User: The target is the fibronectin type-III domain-containing protein from Hydatigena taeniaeformis.

Target sequence: MAKADDFESYFSITPLNGGQIEVYWKPEHLTGHNVKEVKVVAVPQSRQGSIKIVFEEVSSGTIILQQLLPDTPYKVSVKGLRDDEEVFSFEQQVQTLPSIFMHDFGNNSAVAA

Starting minibinder: QKKKKKKTEEEIEEEIIFYLRTKDVADLVEELIKEQGFEITKIGNEYYITFEQLKEYLRRKGLFKKILKKLQ

Predicted starting complex, target first:
């Protein structure tokens, strides 16, 4: 299932539009390592914007960060926890889409399935 | 007889913000959320924390001088 030291590969961190980033994982990849909770912190790499933090049970499979600044790099830290003990931690920089995509979360920036 | 450059409060605070941007602040933010005396905005399951709040937290903990030494 999971490879040693390769937890980052179980996550997909994708800018959805100018104000949102999705952190996605398959719960089955994490429960095999007894991970119970996922914590995500997004820190804007600009002088403006708020730091976002969200906690979710591993079973949820997703965290959507909201009200982010457009066209802005965010440092996204992902941590997996087991009974308050950190199992893994990694960090990616993800840039939100330009402001032209801010109102278009299902139209201009998305491809219909 | 070393020449010392006097730092303004603004320069000090900018250095603290630089520190916060270069560190993994996830644990720090989690500590702030649990700390009494901070008004933290929460909408749904999302906490909204500003760098000013993190800076103020560090100030209240008396950590500015320690951090500034690390940056030198």
């Amino acid at each position: 299932m999971a490879k040693a030291d390769d937890f980052e590969s179980y996550f997909s961190i994708t800018p959805l539009n100018g104000g949102q980033i999705e952190v996605y994982w398959k719960p089955e990849h994490l429960t095999g390592h007894n991970v119970k909770e996922v914590k995500v912190v997004a820190v804007p790499q600009s002088r403006q914007g708020s730091i976002k933090i969200v906690f979710e049970e591993v079973s949820s499979g997703t965290i959507i960060l909201q009200q982010l600044l457009p066209d802005t790099p965010y440092k996204v830290s992902v941590k997996g926890l087991r009974d308050d003990e950190e199992v893994f931690s990694f960090e990616q920089q993800v840039q939100t889409l330009p402001s032209i995509f801010m109102h278009d979360f299902g139209n201009n920036s998305a491809v219909a399935a | 007889q070393k020449k010392k450059k006097k730092k303004t409060e603004e320069e000090i605070e900018e250095e603290i913000i630089f520190y916060l941007r270069t560190k993994d602040v996830a644990d720090l933010v989690e500590e702030l959320i649990k700390e009494q005396g901070f008004e933290i905005t929460k909408i749904g399951n999302e906490y909204y924390i500003t760098f000013e709040q993190l800076k103020e937290y560090l100030r209240r903990k008396g950590l500015f001088k320690k951090i500034l030494k690390k940056l030198q």

Expert: All structures and binding effects described here come from a prediction model, not from laboratory measurement.

User: What's the verdict on the binder mutant with E to L at position 46 and Y to F at position 48?

Expert: Unfavourable, with weaker predicted binding. The binder's loop residue E46 hydrogen-bonds to the backbone of target Q66, and its strand residue Y48 to target Q67. The mutant cannot be placed confidently. This edge may prefer polar side chains, but neither substitution is tested alone.

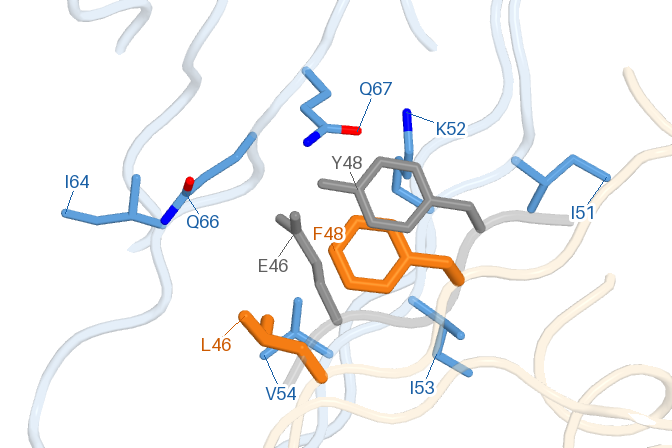
E to L at 46 and Y to F at 48, with old side chains gray, new ones orange and target residues, including Q66 and Q67, blue. Only one of the repeated predictions is pictured each time, with dashes for its possible hydrogen bonds; the discussion ignores those that don't recur across predictions.

User: How does Y to E at position 48 change affinity for the target?

Expert: The model suggests it rises, making this the best design so far. E48 gives up target Q67, keeps touching target K52 and gains a hydrogen bond to neighbouring S50. An acid plausibly suits a spot beside lysine.

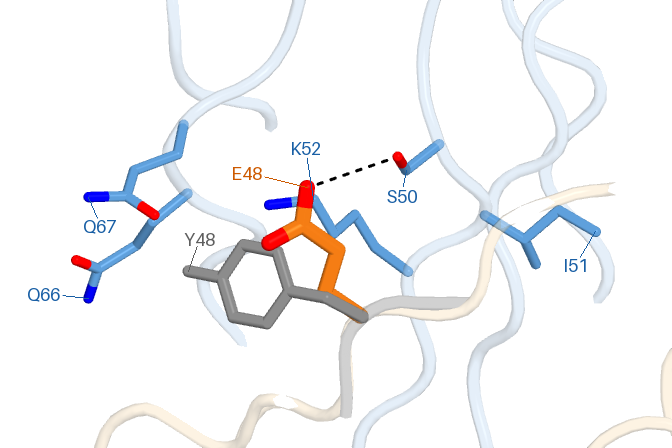
Y to E at 48, with target S50, K52 and Q67.

User: With F to D at position 18 and T to S at position 22, is the binder stronger or weaker than the best design so far?

Expert: Stronger, as predicted, so both carry forward. In the binder's second helix, T22 only grazes target K75, whereas S22 hydrogen-bonds to it through its backbone. Binder D24 gains a salt bridge to target K79. Position 18, in the first helix, has no steady contact either way, though either substitution could be responsible.

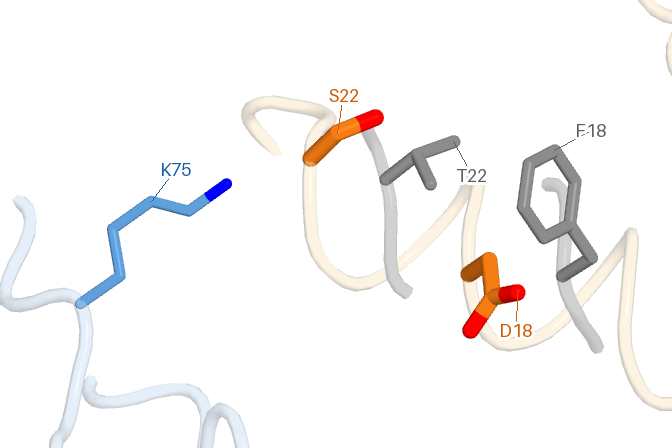
T to S at 22 and F to D at 18, with target K75.

User: What's the verdict on I to L at position 49?

Expert: Unfavourable, with much weaker predicted binding. This strand residue keeps its backbone hydrogen bond to target I51 and adds packing there, but binder D24 and A26 lose target K79, and binder F51 loses target V43. Leucine branches farther from the backbone, which may shift how the binder sits.

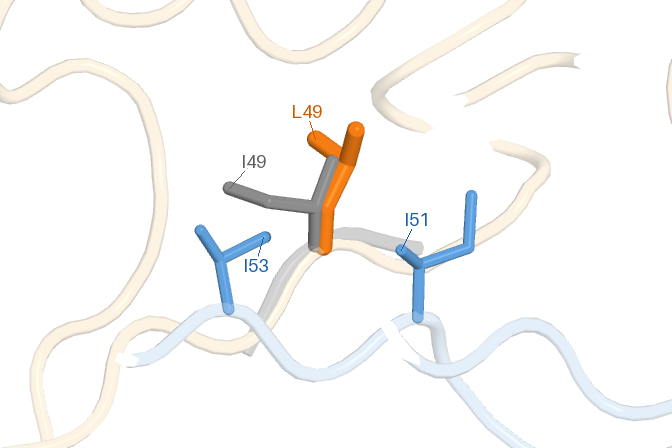
I to L at 49, with target I51 and I53.

User: How do I to V at position 43 and E to Q at position 46 change affinity?

Expert: They leave predicted affinity about unchanged and are not kept. Either residue at loop position 43 just brushes target Q67. Q46 loses glutamate's salt bridge to target K52 but retains its packing and its hydrogen bond to target Q66, so the charge seems dispensable.

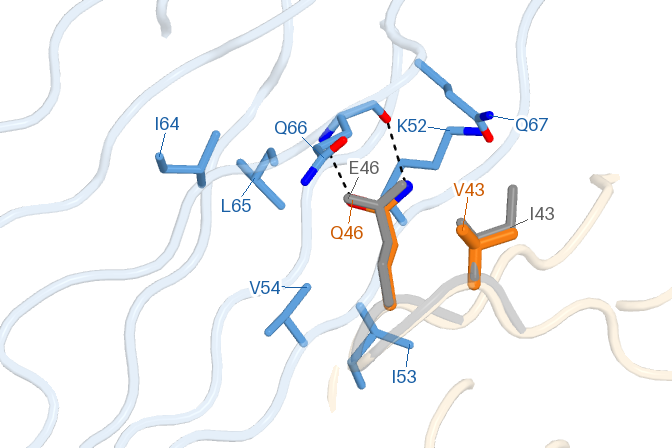
E to Q at 46 and I to V at 43, with target K52, Q66 and Q67.

User: Is the mutant with E to I at position 46 and L to F at position 54 a stronger binder or a weaker one?

Expert: A much weaker one in the prediction, with no reliable placement. Isoleucine removes a polar group beside target K52 and Q66, while phenylalanine enlarges a third-helix residue that skims target I51. Either could be the cause.

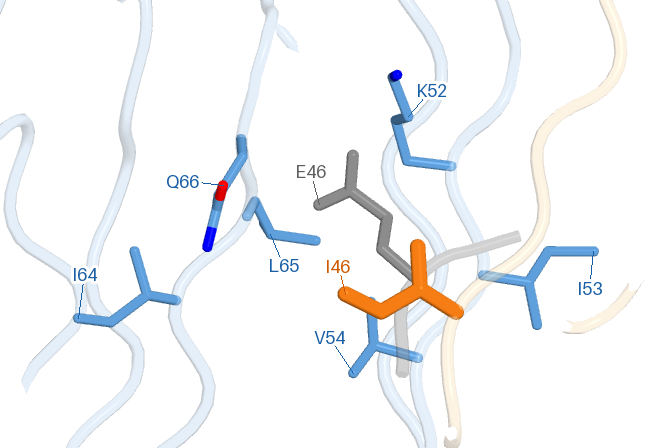
E to I at 46, with target K52, V54 and Q66.

User: What's the verdict on A to R at position 26 and F to L at position 51?

Expert: Unfavourable: predicted binding falls sharply, and the pose is uncertain. Binder A26 rests against target V41 and K79, and binder F51 against target V43, P44 and I51. Arginine may crowd its site and repel the lysine, while leucine may cover the hydrophobic patch less fully.

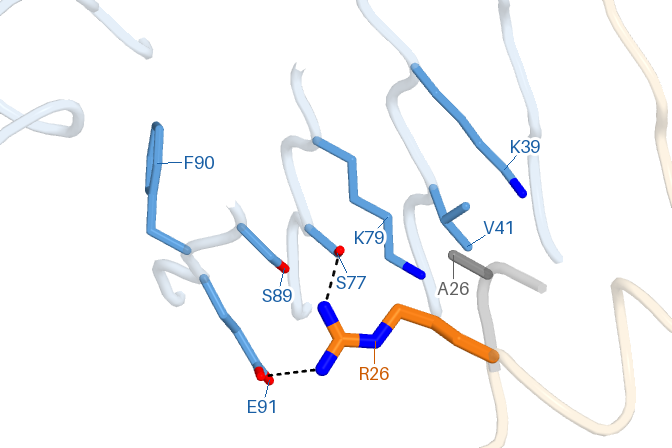
A to R at 26, with target K39, V41 and K79.

User: How do Y to R at position 47 and E to S at position 48 change affinity?

Expert: They are expected to lower it greatly. R47 preserves the backbone pairing with target I53 but loses tyrosine's packing against target I53 and F55. S48 hydrogen-bonds to target K52 instead of S50. Losing the aromatic ring is a plausible cause, though not an isolated one.

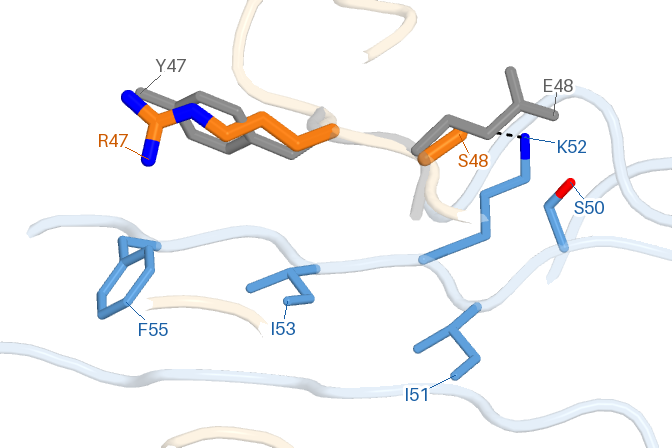
Y to R at 47 and E to S at 48, with target K52, I53 and F55.

User: Which better describes the mutant with N to H at position 45: stronger or weaker?

Expert: Weaker, by prediction. In the binder's loop, N45 hydrogen-bonds to target E56, whereas histidine merely leans against it. Binder S22 also loses its bond to target K75. Asparagine's small amide may fit this site better.

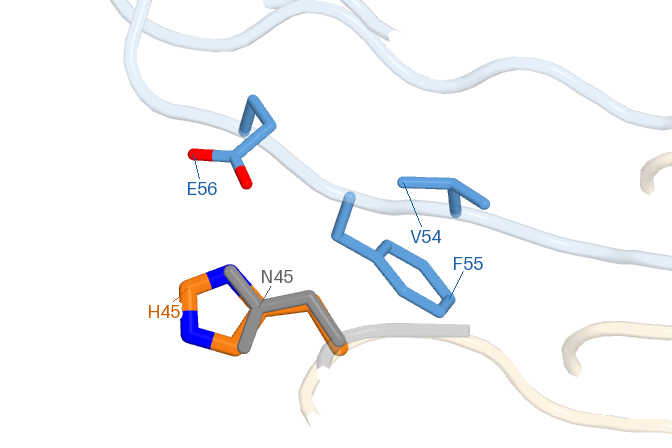
N to H at 45, with target F55 and E56.

User: What's the verdict on E to K at position 48 with I to L at position 49?

Expert: Unfavourable, with far weaker modelled binding and no dependable pose. Lysine puts a positive charge where E48 meets target S50 and K52, so repulsion is possible. However, L49 is already very costly alone.

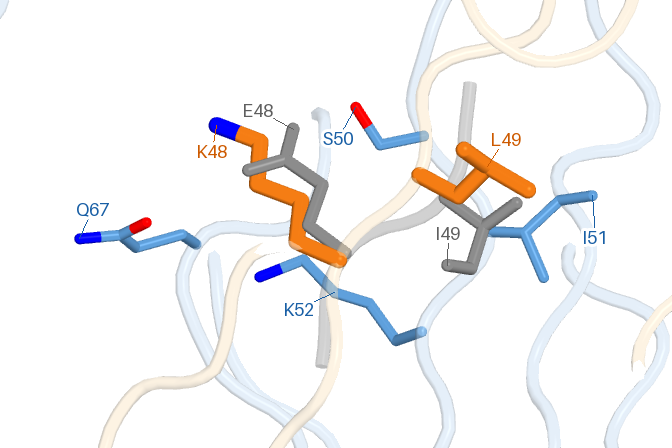
E to K at 48 and I to L at 49, with target S50, I51 and K52.

User: How does I to V at position 49 change affinity?

Expert: The model leaves it about unchanged, so I49 stays. Valine maintains the backbone bond to target I51. Like isoleucine, and unlike leucine, it branches at the beta carbon, a strand-friendly shape that may explain the tolerance.

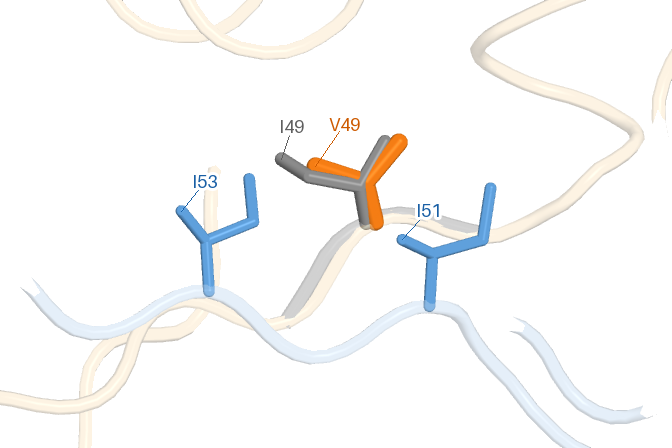
I to V at 49, with target I51 and I53.

User: Do L to Q at position 20 and E to K at position 48 make a stronger binder or a weaker one?

Expert: A far weaker one is predicted, without a trustworthy placement. The binder's loop residue L20 has only glancing contact with target V43 and K75. K48 may again be repelled by target K52, but glutamine's share is unknown.

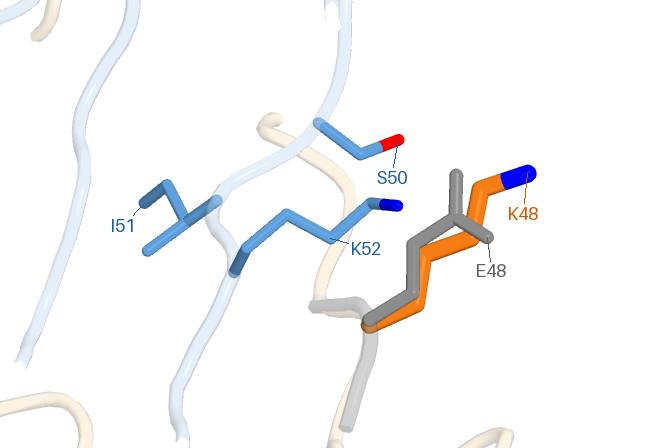
E to K at 48, with target S50 and K52.

User: What's the verdict on V to Y at position 25 and N to K at position 45?

Expert: Unfavourable: computed binding is much weaker, and the arrangement is unresolved. V25, in the binder's second helix, lightly touches target V41, V43 and I51, where tyrosine may be too large. Lysine could also disrupt the hydrogen bond N45 makes to target E56.

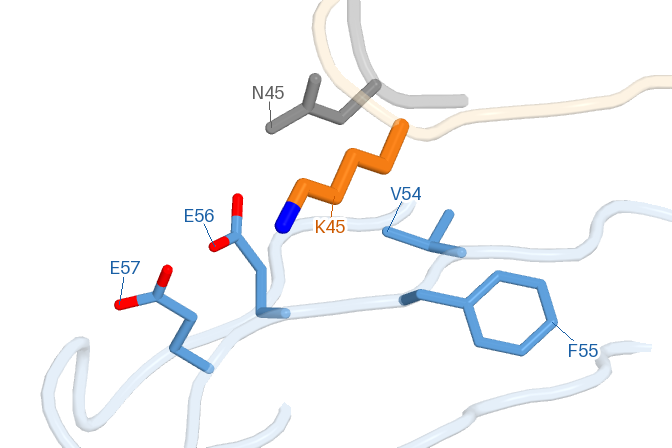
N to K at 45, with target E56 and E57.

User: How do R to Y at position 21 and N to Q at position 45 change affinity?

Expert: They lower predicted affinity steeply. The binder's loop residue R21 hydrogen-bonds to target S46 and K75, and its N45 to target E56; both replacements scarcely reach the target. Binder I40 and I43 gain contacts around target F55 to E57, hinting at a shifted fit.

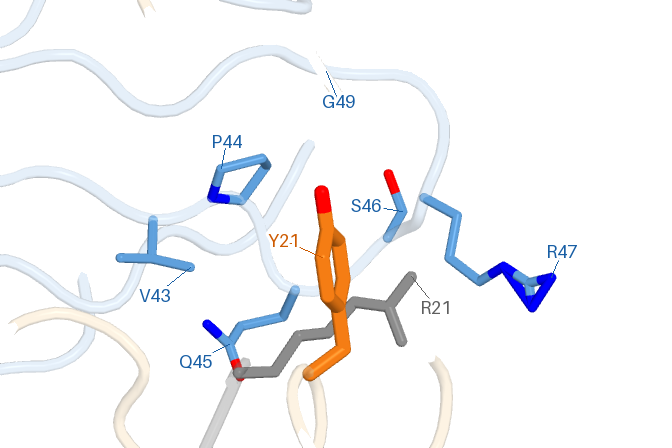
R to Y at 21, with target Q45, S46 and R47.

User: Is the mutant with E to D at position 14 stronger or weaker?

Expert: Neither; it is predicted to bind about equally and is not kept. The shorter acid loses the salt bridge from the binder's first helix to target R47, suggesting that this bridge contributes little.

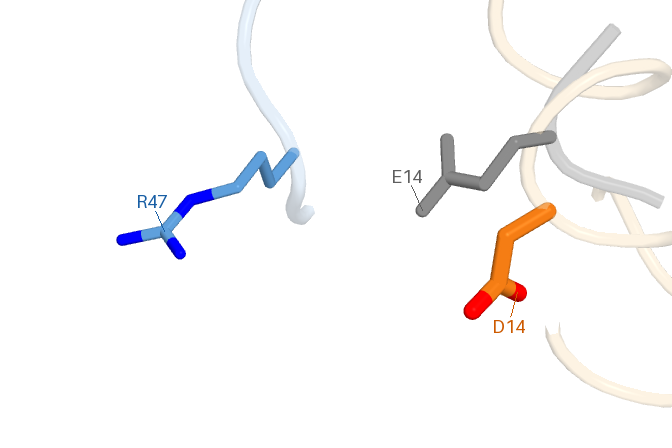
E to D at 14, with target R47.

User: What's the verdict on E to Q at position 14 and E to A at position 30?

Expert: Neutral. Predicted binding is essentially unchanged, so both glutamates stay. Q14 loses the salt bridge to target R47. A30, in the second helix, still touches target K39 but loses that salt bridge and the contact with target F55. Neither bridge appears essential.

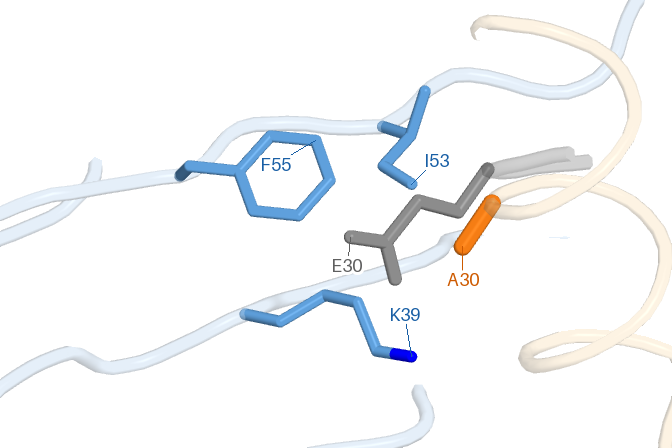
E to A at 30, with target K39 and F55.

User: How do R to S at position 21 and V to A at position 29 change affinity?

Expert: They raise predicted affinity greatly, giving a new best design so far. S21 drops arginine's target contacts, and A29, in the second helix, keeps target I51 but leaves I53. Binder I17 now lies against target R47, while binder S22 trades its hydrogen bond to target K75 for packing there and a bond to target Q45. Smaller side chains may let the helices settle better, though the credit cannot be divided.

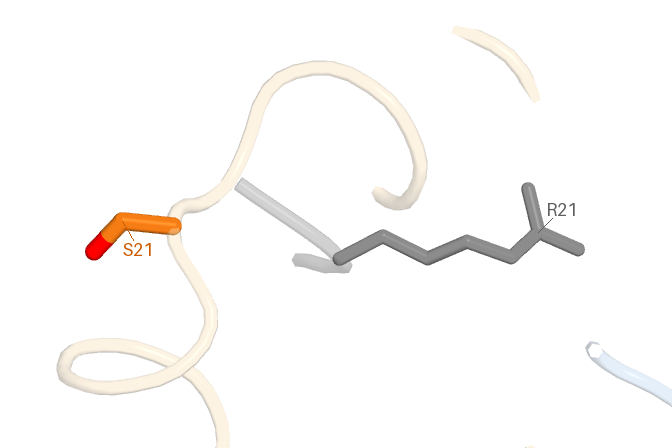
R to S at 21, with the old binder laid onto the new pose and no target residue near enough to draw.

User: Which describes the mutant with A to Y at position 29 and Y to E at position 47: stronger or weaker?

Expert: Much weaker in the model, which finds no convincing pose. Tyrosine may not fit where A29 meets target I51, and glutamate puts a charge where Y47 covers the target's hydrophobic I53 and F55.

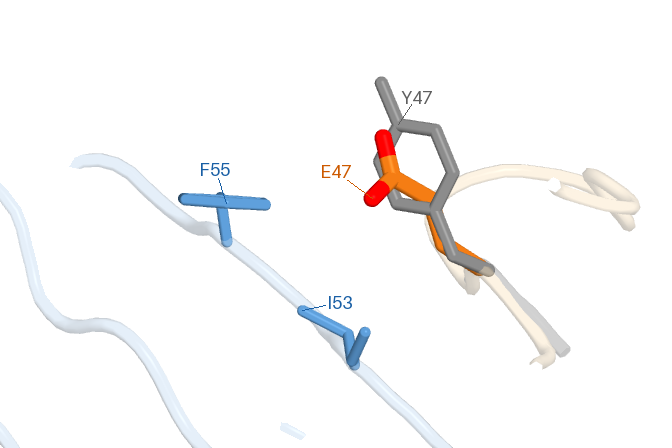
Y to E at 47, with target I53 and F55.

User: What's the verdict on I to L at position 17 and K to A at position 70?

Expert: Neutral, with similar predicted binding, so neither is adopted. L17 rests against target R47 as isoleucine does, and position 70, in the binder's fourth helix, makes no lasting target contact either way.

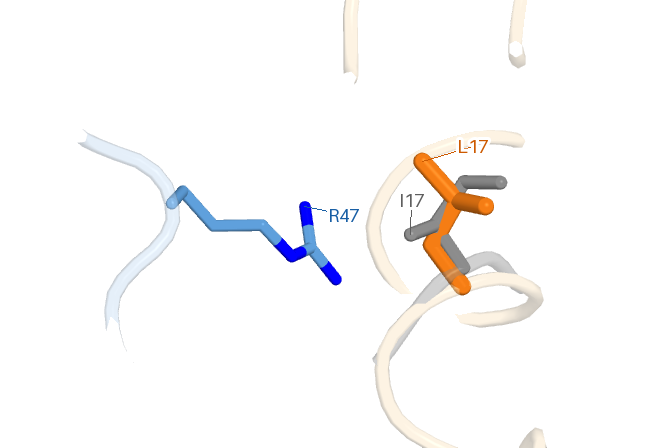
I to L at 17, with target R47.

User: Which design is best overall?

Expert: The one with F to D at 18, R to S at 21, T to S at 22, V to A at 29 and Y to E at 48. It has a confidently modelled interface and is predicted to bind far better than the start.

Its sequence: QKKKKKKTEEEIEEEIIDYLSSKDVADLAEELIKEQGFEITKIGNEYEITFEQLKEYLRRKGLFKKILKKLQ

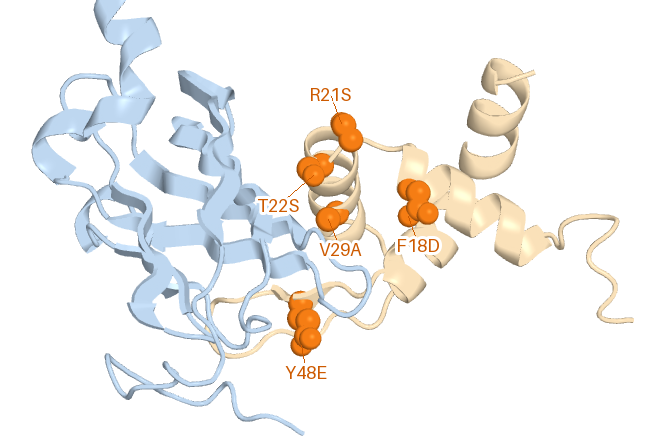
The final complex, with the target pale blue, the binder pale orange and side chains that differ from the start as orange spheres.

User: What does this target want from a binder?

Expert: The predictions favour a binder strand that pairs with target I51 and I53, carrying aromatic Y47 over target I53 and F55 and beta-branched isoleucine or valine at 49. Polar residues complete this edge: asparagine at 45 for target E56, glutamate or glutamine at 46 for target Q66, and glutamate at 48 for target S50 and K52.

Across the target's V41, V43 and I51, they favour the binder's compact S22, V25, A26 and A29, with a small residue at 21 and hydrophobic I33 and F51 alongside. Binder acids pair with target K39, R47 and K79, though those at 14 and 30 appear dispensable where tested.

The predictions disfavour leucine at binder position 49 and histidine at 45. Paired substitutions also argue, less directly, against charge at 47, lysine at 48, hydrophobic residues at 46 and bulky ones at 25, 26 or 29.